Substitutions in a minibinder against an FHA domain-containing protein

The target was an FHA domain-containing protein from Gammaproteobacteria.

Target sequence: MPAVLAQLVDGVIVHRFELNLGFTTIGRKPDNDIVIQDPAVSGAHAHIIAEQNKDFVDYIDVFVEDFGSTNGTFVNDLPAEKKHKLVHNDVVRIGFNDFKFLDDENADMTRTIHMASTDDI

Starting binder sequence: NPIDWEAIYRDFFRIGKGLYRAIERAEAEGDKELAARLARAYAEHQVAHMQFLRQWAAELRRQQ

Predicted starting complex, target first:
Amino acid sequence: MPAVLAQLVDGVIVHRFELNLGFTTIGRKPDNDIVIQDPAVSGAHAHIIAEQNKDFVDYIDVFVEDFGSTNGTFVNDLPAEKKHKLVHNDVVRIGFNDFKFLDDENADMTRTIHMASTDDI
Amino acid sequence: NPIDWEAIYRDFFRIGKGLYRAIERAEAEGDKELAARLARAYAEHQVAHMQFLRQWAAELRRQQ
């Protein structure tokens, strides 16, 4: 299941943007991959970077990076680092828009009881 | 017909994209009055867009 950036409105997911390997651009200009029609969002505001994990090929590492936007990019209400790693359930704020980062495969694998292959199959 | 929320969602982006590009065109042609009128229409569009998203979120919550 791919990682997604889920748009939140009043605490409800209204839309999901699937994140492909590589860059996903975010901004007010129509040429962005994720277009946010919000005056508080810069034309080229930020991007998402999705990279295959070098140690675990089934895992994707995802980062958000602000492009020097006027109002900044926030993760869980704190200013994002230059290349800020996203963790499942992080909330990214861009302008007046909240997006929840969902990566169930990473979270599900950590929640799965580690079975030391007690299964003889 | 029941409300097609996804189609309306896409229409808001299509209309906003058109307005953004129309503003760029008016500015490039030096038509400052048209650019200003279009910018106000774009701002009104954004307000309507957010109101729509809140209506859709309320509907989704009701379906739970």
């Amino acid at each position: 299941m791919p990682a997604v950036l889920a748009q939140l409105v009043d605490g409800v997911i209204v839309h999901r943007f699937e994140l492909n390997l590589g860059f996903t651009t975010i901004g007010r200009k129509p040429d962005n991959d994720i277009v946010i029609q919000d005056p508080a969002v810069s034309g080229a505001h930020a991007h998402i970077i999705a990279e295959q994990n070098k140690d675990f090929v089934d895992y994707i590492d995802v980062f958000v990076e602000d492009f020097g936007s006027t109002n900044g990019t926030f993760v869980n209400d704190l200013p994002a680092e230059k290349k800020h790693k996203l963790v499942h359930n992080d909330v990214v704020r861009i302008g007046f828009n909240d997006f929840k980062f969902l990566d169930d495969e990473n979270a599900d694998m950590t929640r799965t009881i580690h079975m030391a292959s007690t299964d003889d199959i | 017909n029941p409300i097609d929320w996804e189609a309306i969602y896409r229409d808001f982006f299509r209309i906003g994209k058109g307005l953004y590009r129309a503003i760029e065109r008016a500015e490039a042609e030096g038509d400052k009055e048209l650019a200003a009128r279009l910018a106000r229409a774009y701002a009104e569009h954004q307000v309507a867009h957010m109101q729509f998203l809140r209506q859709w979120a309320a509907e989704l919550r009701r379906q739970q």

All structures and binding effects described here were computed, and none was measured.

In round 1, introducing Gln46→Leu into the binder's second helix left its predicted affinity about unchanged. Glutamine had rested against target Gln37, and leucine reached target Pro39 as well. The added nonpolar contact brought no clear benefit, so the starting binder remained the working design.

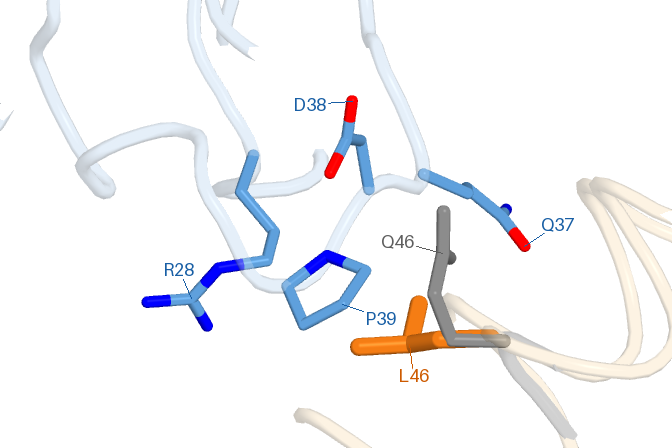
Gln46→Leu near target Arg28, Gln37, Asp38 and Pro39, with the old binder laid onto the new pose, the old side chain gray, the new one orange and target residues blue. The close-ups each come from a single predicted structure, whose polar contacts are dashed; only those that persist from model to model count as bonds in the text.

In round 2, once Tyr42→Ala was made in the second helix, the binder was predicted to bind far more loosely. Tyrosine had only grazed target Arg28 and Gln37, yet the variant could not be placed reliably on the target. The ring may have supported the binder's own fold, and it was retained.

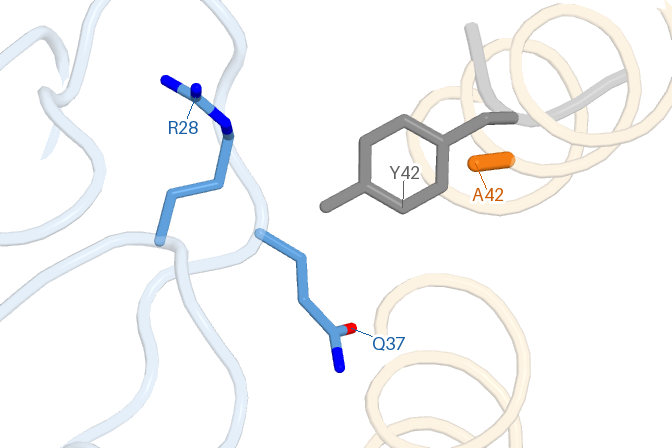
Tyr42→Ala beside target Arg28 and Gln37.

Predicted binding dropped in round 3, given Gln46→Arg. Glutamine's contact with target Gln37 gave way to an uncertain binding mode. Perhaps a long, positively charged side chain was hard to accommodate against this target loop.

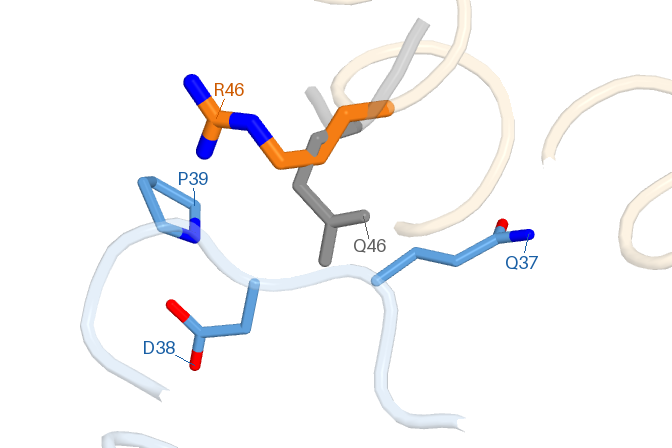
Gln46→Arg beside target Gln37, Asp38 and Pro39.

When Ala57→Gly was tried in round 4, the working design remained by far the better predicted binder. This second-helix alanine had nestled against target Val9 and Val12, and glycine yielded no dependable complex. Removing the methyl group probably cost both hydrophobic contact and helix stability.

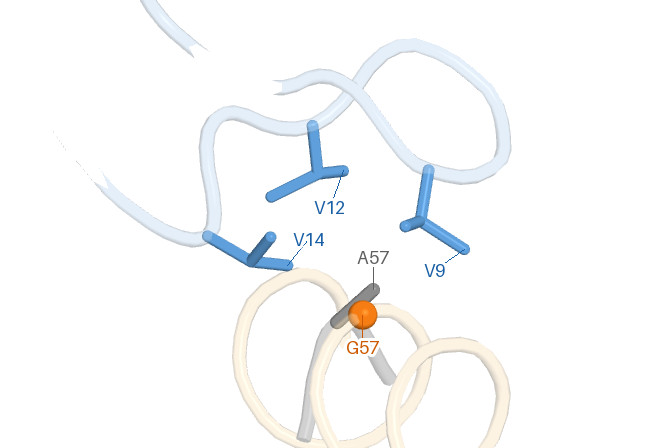
Ala57→Gly beside target Val9, Val12 and Val14.

When the binder took on Lys17→Ser in round 5, its modelled engagement with the target was preserved. From the first helix, both side chains touched target Pro30, suggesting that this contact needed neither lysine's length nor its charge. The working design kept lysine.

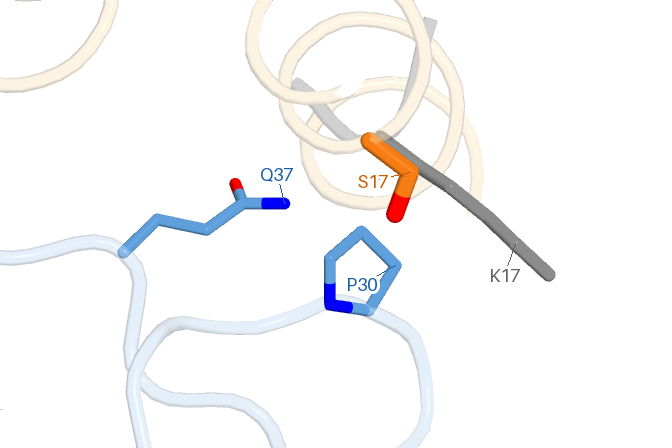
Lys17→Ser beside target Pro30 and Gln37.

The predicted consequence of Ala57→Ile in round 6 was greatly weakened binding. Alanine's fit against target Val9 and Val12 was replaced by no credible arrangement. Isoleucine suits valines chemically, so the likely problem was a lack of room for its branched side chain.

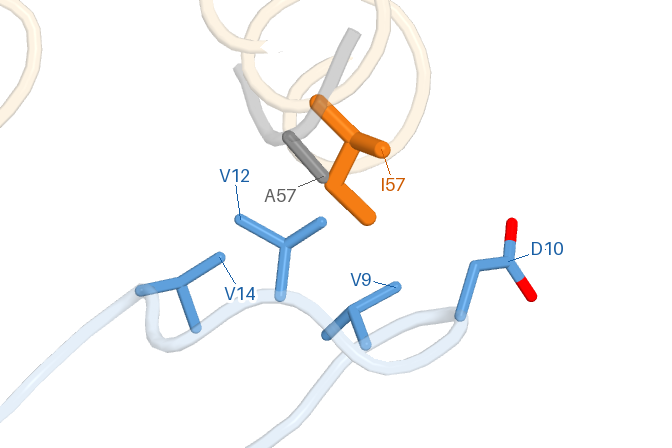
Ala57→Ile beside target Val9, Asp10, Val12 and Val14.

In round 7, introducing Gln46→Met increased the binder's predicted affinity. Where glutamine had met only target Gln37, methionine lay along Gln37, Asp38 and Pro39. A backbone hydrogen bond to target Gln37 shifted from binder Phe13 to Phe12, and binder Lys17 gained contact with target Val35. Being flexible, unbranched and uncharged, methionine may have followed the loop better than leucine or arginine could. It entered the working design.

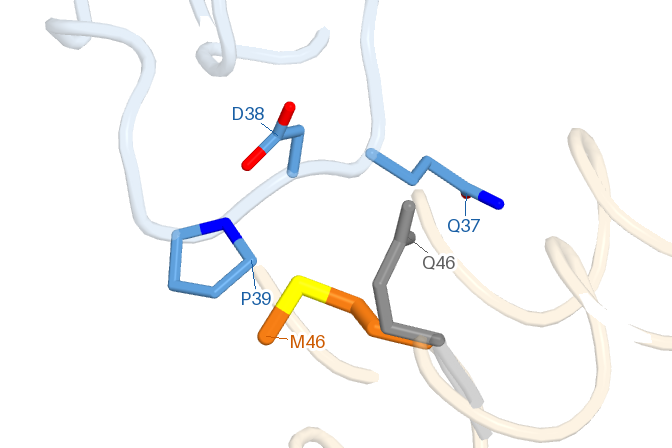
Gln46→Met beside target Gln37, Asp38 and Pro39.

In round 8, once Ala57→Phe was made, the binder was expected to hold the target far more loosely. No trustworthy complex emerged with a ring in the space beside target Val9 and Val12. Together with glycine and isoleucine, this suggested a site sized for a methyl group, and alanine stayed.

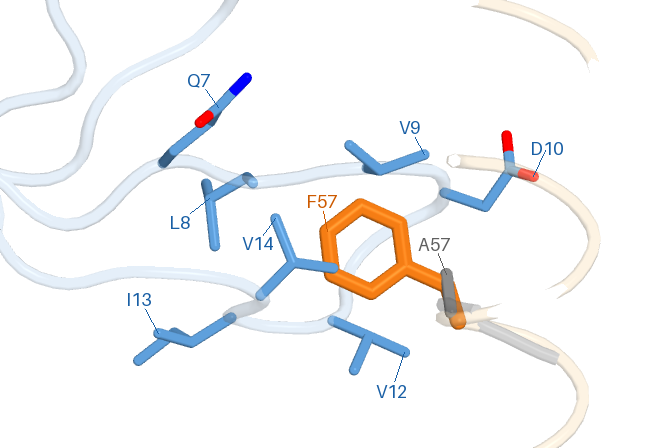
Ala57→Phe, with the variant laid onto the earlier design's pose, near target residues including Val9, Asp10, Val12 and Val14.

Predicted binding stayed level in round 9, given Leu60→Val near the end of the second helix. The shorter side chain kept target Val12 but lost Val14, and binder Ala57 lost target Val12. Meanwhile, binder Glu6 formed a hydrogen bond to target His15, binder Trp56 touched that histidine, and binder Tyr9 reached target Phe17. Gains and losses apparently balanced, and leucine was kept.

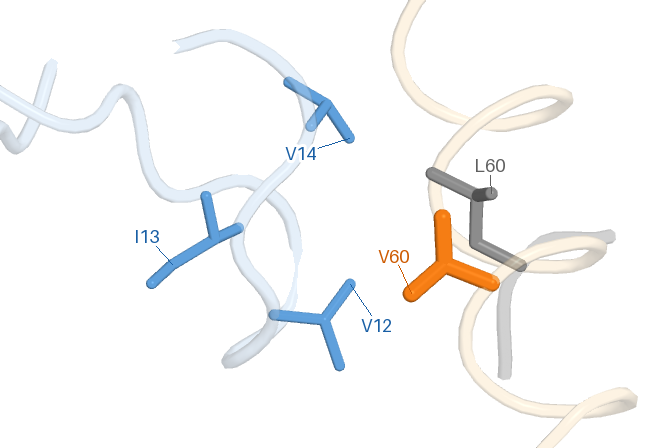
Leu60→Val beside target Val12, Ile13 and Val14.

When Lys17→Val was tried in round 10, the working design was predicted to be much the better binder. Valine still touched target Pro30 but no longer Val35. Binder Phe12 also lost its backbone hydrogen bond to target Gln37, and binder Tyr20 lost contact with target Arg28. Valine branches close to the backbone, which may have disturbed the first helix or its seating on the target.

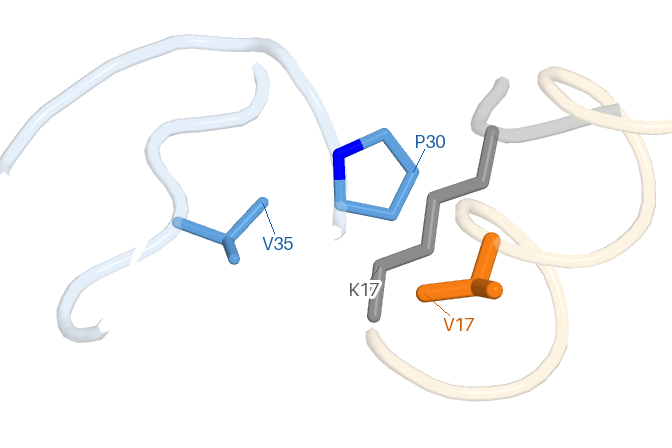
Lys17→Val beside target Pro30 and Val35.

When the binder took on Arg61→Leu in round 11, its modelled engagement was severely impaired. At the end of the second helix, arginine had hydrogen-bonded to the backbone of target Asp10 and leaned on target Val12. Leucine's side chain cannot make that bond, which may explain why the variant found no convincing placement. Arginine stayed.

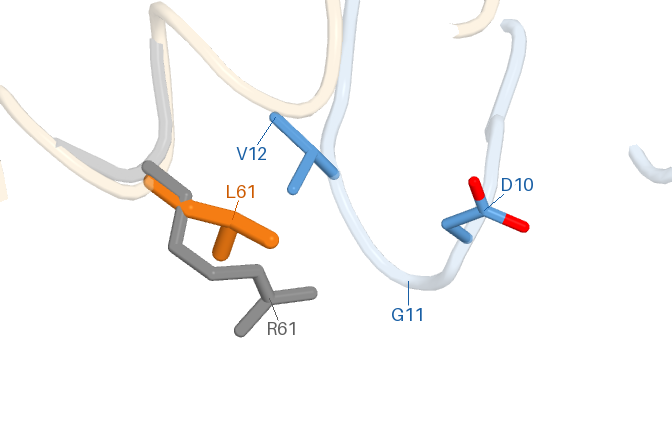
Arg61→Leu, with the variant laid onto the earlier design's pose, near target Asp10, Gly11 and Val12.

The predicted consequence of Met50→Tyr in round 12 was preserved binding. This second-helix methionine had brushed target Asn97, and tyrosine brushed target Asp10 instead. Neither seemed to contribute much to the interface, and the substitution was set aside.

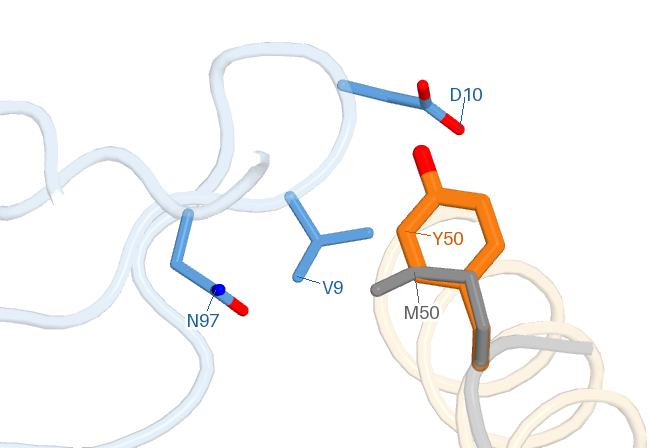
Met50→Tyr beside target Val9, Asp10 and Asn97.

In round 13, introducing Lys17→Glu left predicted affinity about the same, and it was not carried forward. Glutamate kept target Pro30 and lost Val35. Binder Tyr20 lost target Arg28, while binder Arg21 traded contact with target Pro30 for a salt bridge to target Asp31. Valine had also lost the Val35 and Arg28 contacts, so those losses alone seemed unlikely to explain its penalty.

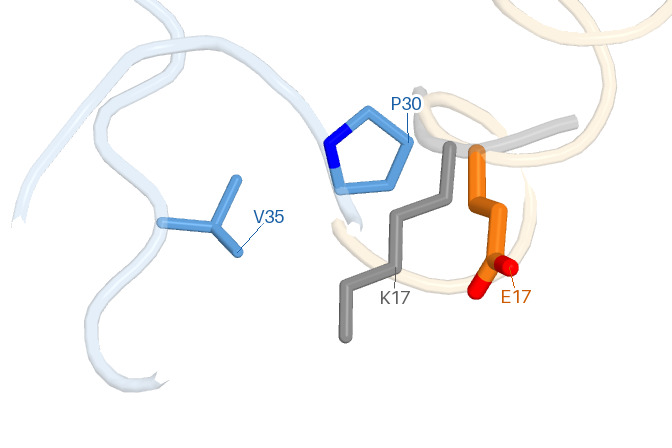
Lys17→Glu beside target Pro30 and Val35.

In round 14, once Tyr42→Ile was made, the binder was predicted to bind far more loosely. As with alanine, its position on the target became uncertain, so a sizeable hydrophobic side chain was apparently not enough. Tyrosine was retained, though its faint contacts with target Arg28 and Gln37 did not explain its importance.

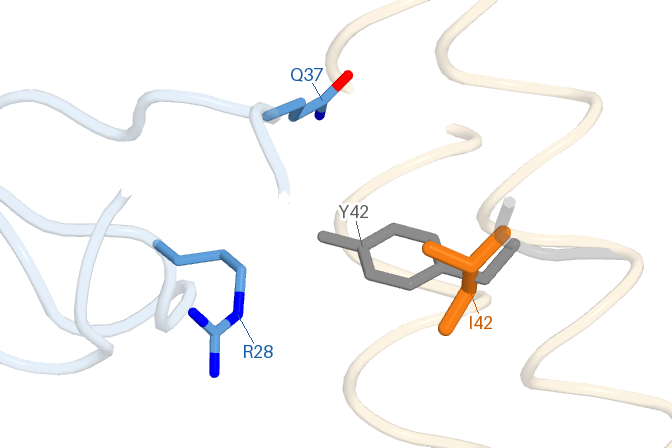
Tyr42→Ile beside target Arg28 and Gln37.

Predicted binding held steady in round 15, given Phe12→Tyr in the binder's first helix. Both residues made a backbone hydrogen bond to target Gln37, an interaction that would not need the added hydroxyl. Phenylalanine stayed in the working design.

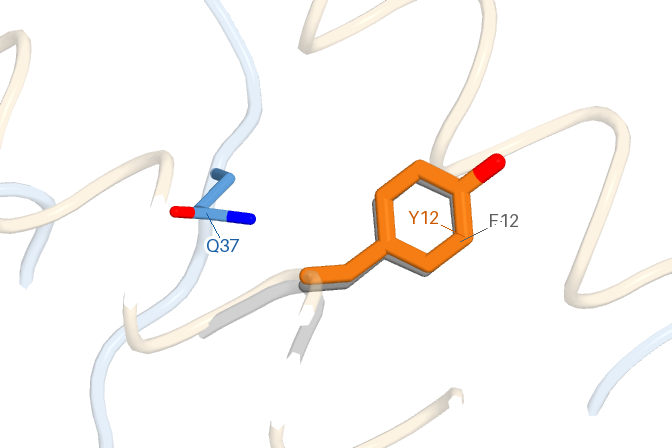
Phe12→Tyr beside target Gln37.

When Phe13→Ile was tried in round 16, the variant outperformed the working design in predicted binding. This first-helix phenylalanine had lain against target Val35 and Gln37. Isoleucine gave up Val35 but kept Gln37 and made a backbone hydrogen bond to it, while binder Glu6 gained a hydrogen bond to target His15. The smaller side chain may have let the helix settle into better bonding geometry. It joined Met46 in the working design.

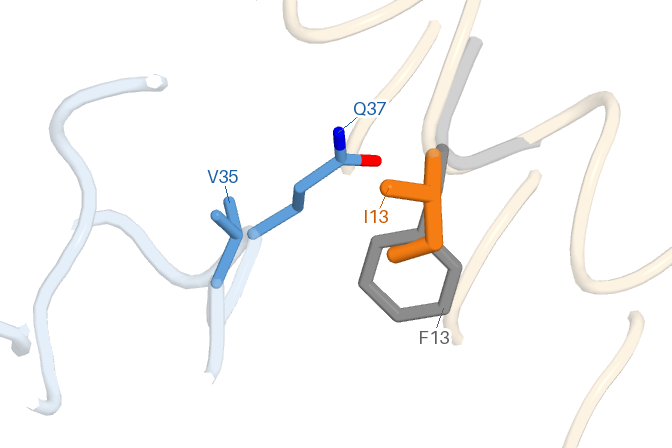
Phe13→Ile beside target Val35 and Gln37.

When the binder took on Lys32→Pro in round 17, its modelled engagement was preserved. Neither residue made lasting contact with the target. Proline often disrupts helices, but was probably tolerated because it sat near the start of the second one. The substitution was not kept.

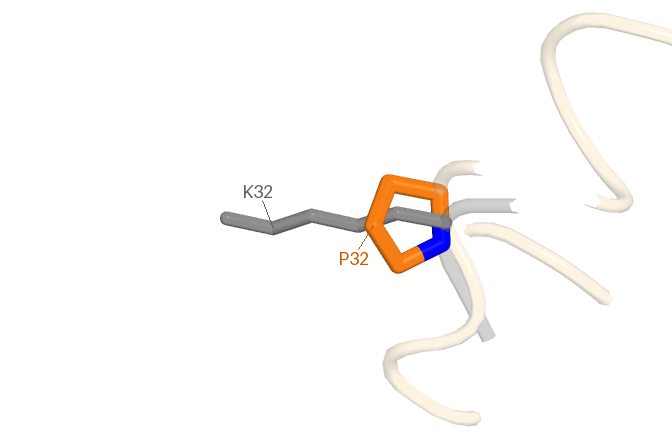
Lys32→Pro, with no target residue close enough to be drawn.

The predicted consequence of Leu60→Val in round 18, now alongside binder Ile13, was strengthened binding. Valine again kept target Val12 and lost Val14, and binder Trp56 again gained target His15. This time binder Arg61 lost contact with target Val12. The contacts did not clearly explain the gain, but the contrast with round 9 suggested that the effect depended on binder position 13. Valine was adopted.

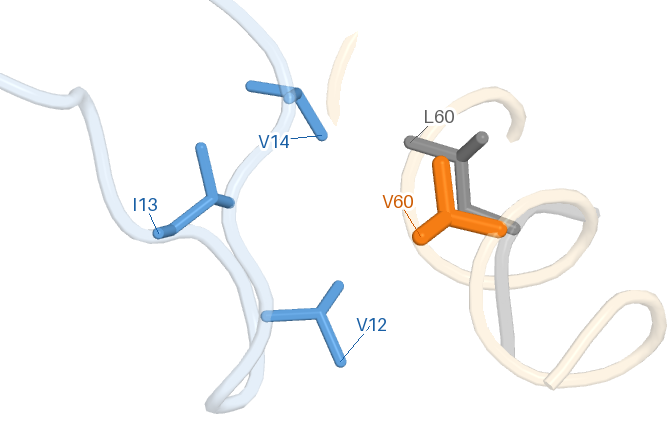
Leu60→Val beside target Val12, Ile13 and Val14.

The best design overall carried Phe13→Ile, Gln46→Met and Leu60→Val. It was predicted to bind far better than the starting binder, with a confidently modelled interface.

Final binder sequence: NPIDWEAIYRDFIRIGKGLYRAIERAEAEGDKELAARLARAYAEHMVAHMQFLRQWAAEVRRQQ

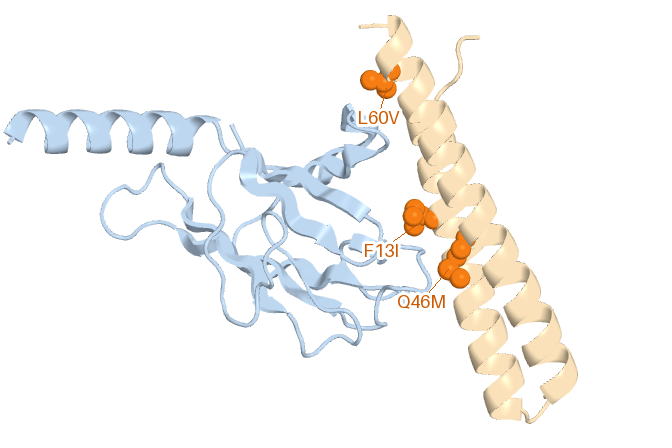
The whole final complex, with the target pale blue, the binder pale orange and the side chains changed by Phe13→Ile, Gln46→Met and Leu60→Val as orange spheres.

The predictions favored a binder that gathered around target Gln37, with hydrogen bonds from binder Ile13 (a backbone bond) and His45, and a flexible, nonpolar Met46 extending along target Asp38 and Pro39. Binder Lys17, Tyr20 and Arg21 covered target Pro30, and position 17 also tolerated serine or glutamate.

Along the target's strands, the predictions favored hydrophobic side chains of fitting size: binder Leu53 and a small Ala57 on target Val9, binder Val60 on target Val12, and binder Trp56 on target Val14 and His15. Binder Tyr9 and a hydrogen-bonding Glu6 also met that histidine, while binder Arg61 bonded to the backbone of target Asp10. The binder changes to avoid, according to the predictions, were glycine or bulk at position 57, arginine at 46, valine at 17, leucine at 61, and replacing Tyr42 with alanine or isoleucine, however lightly it touched the target.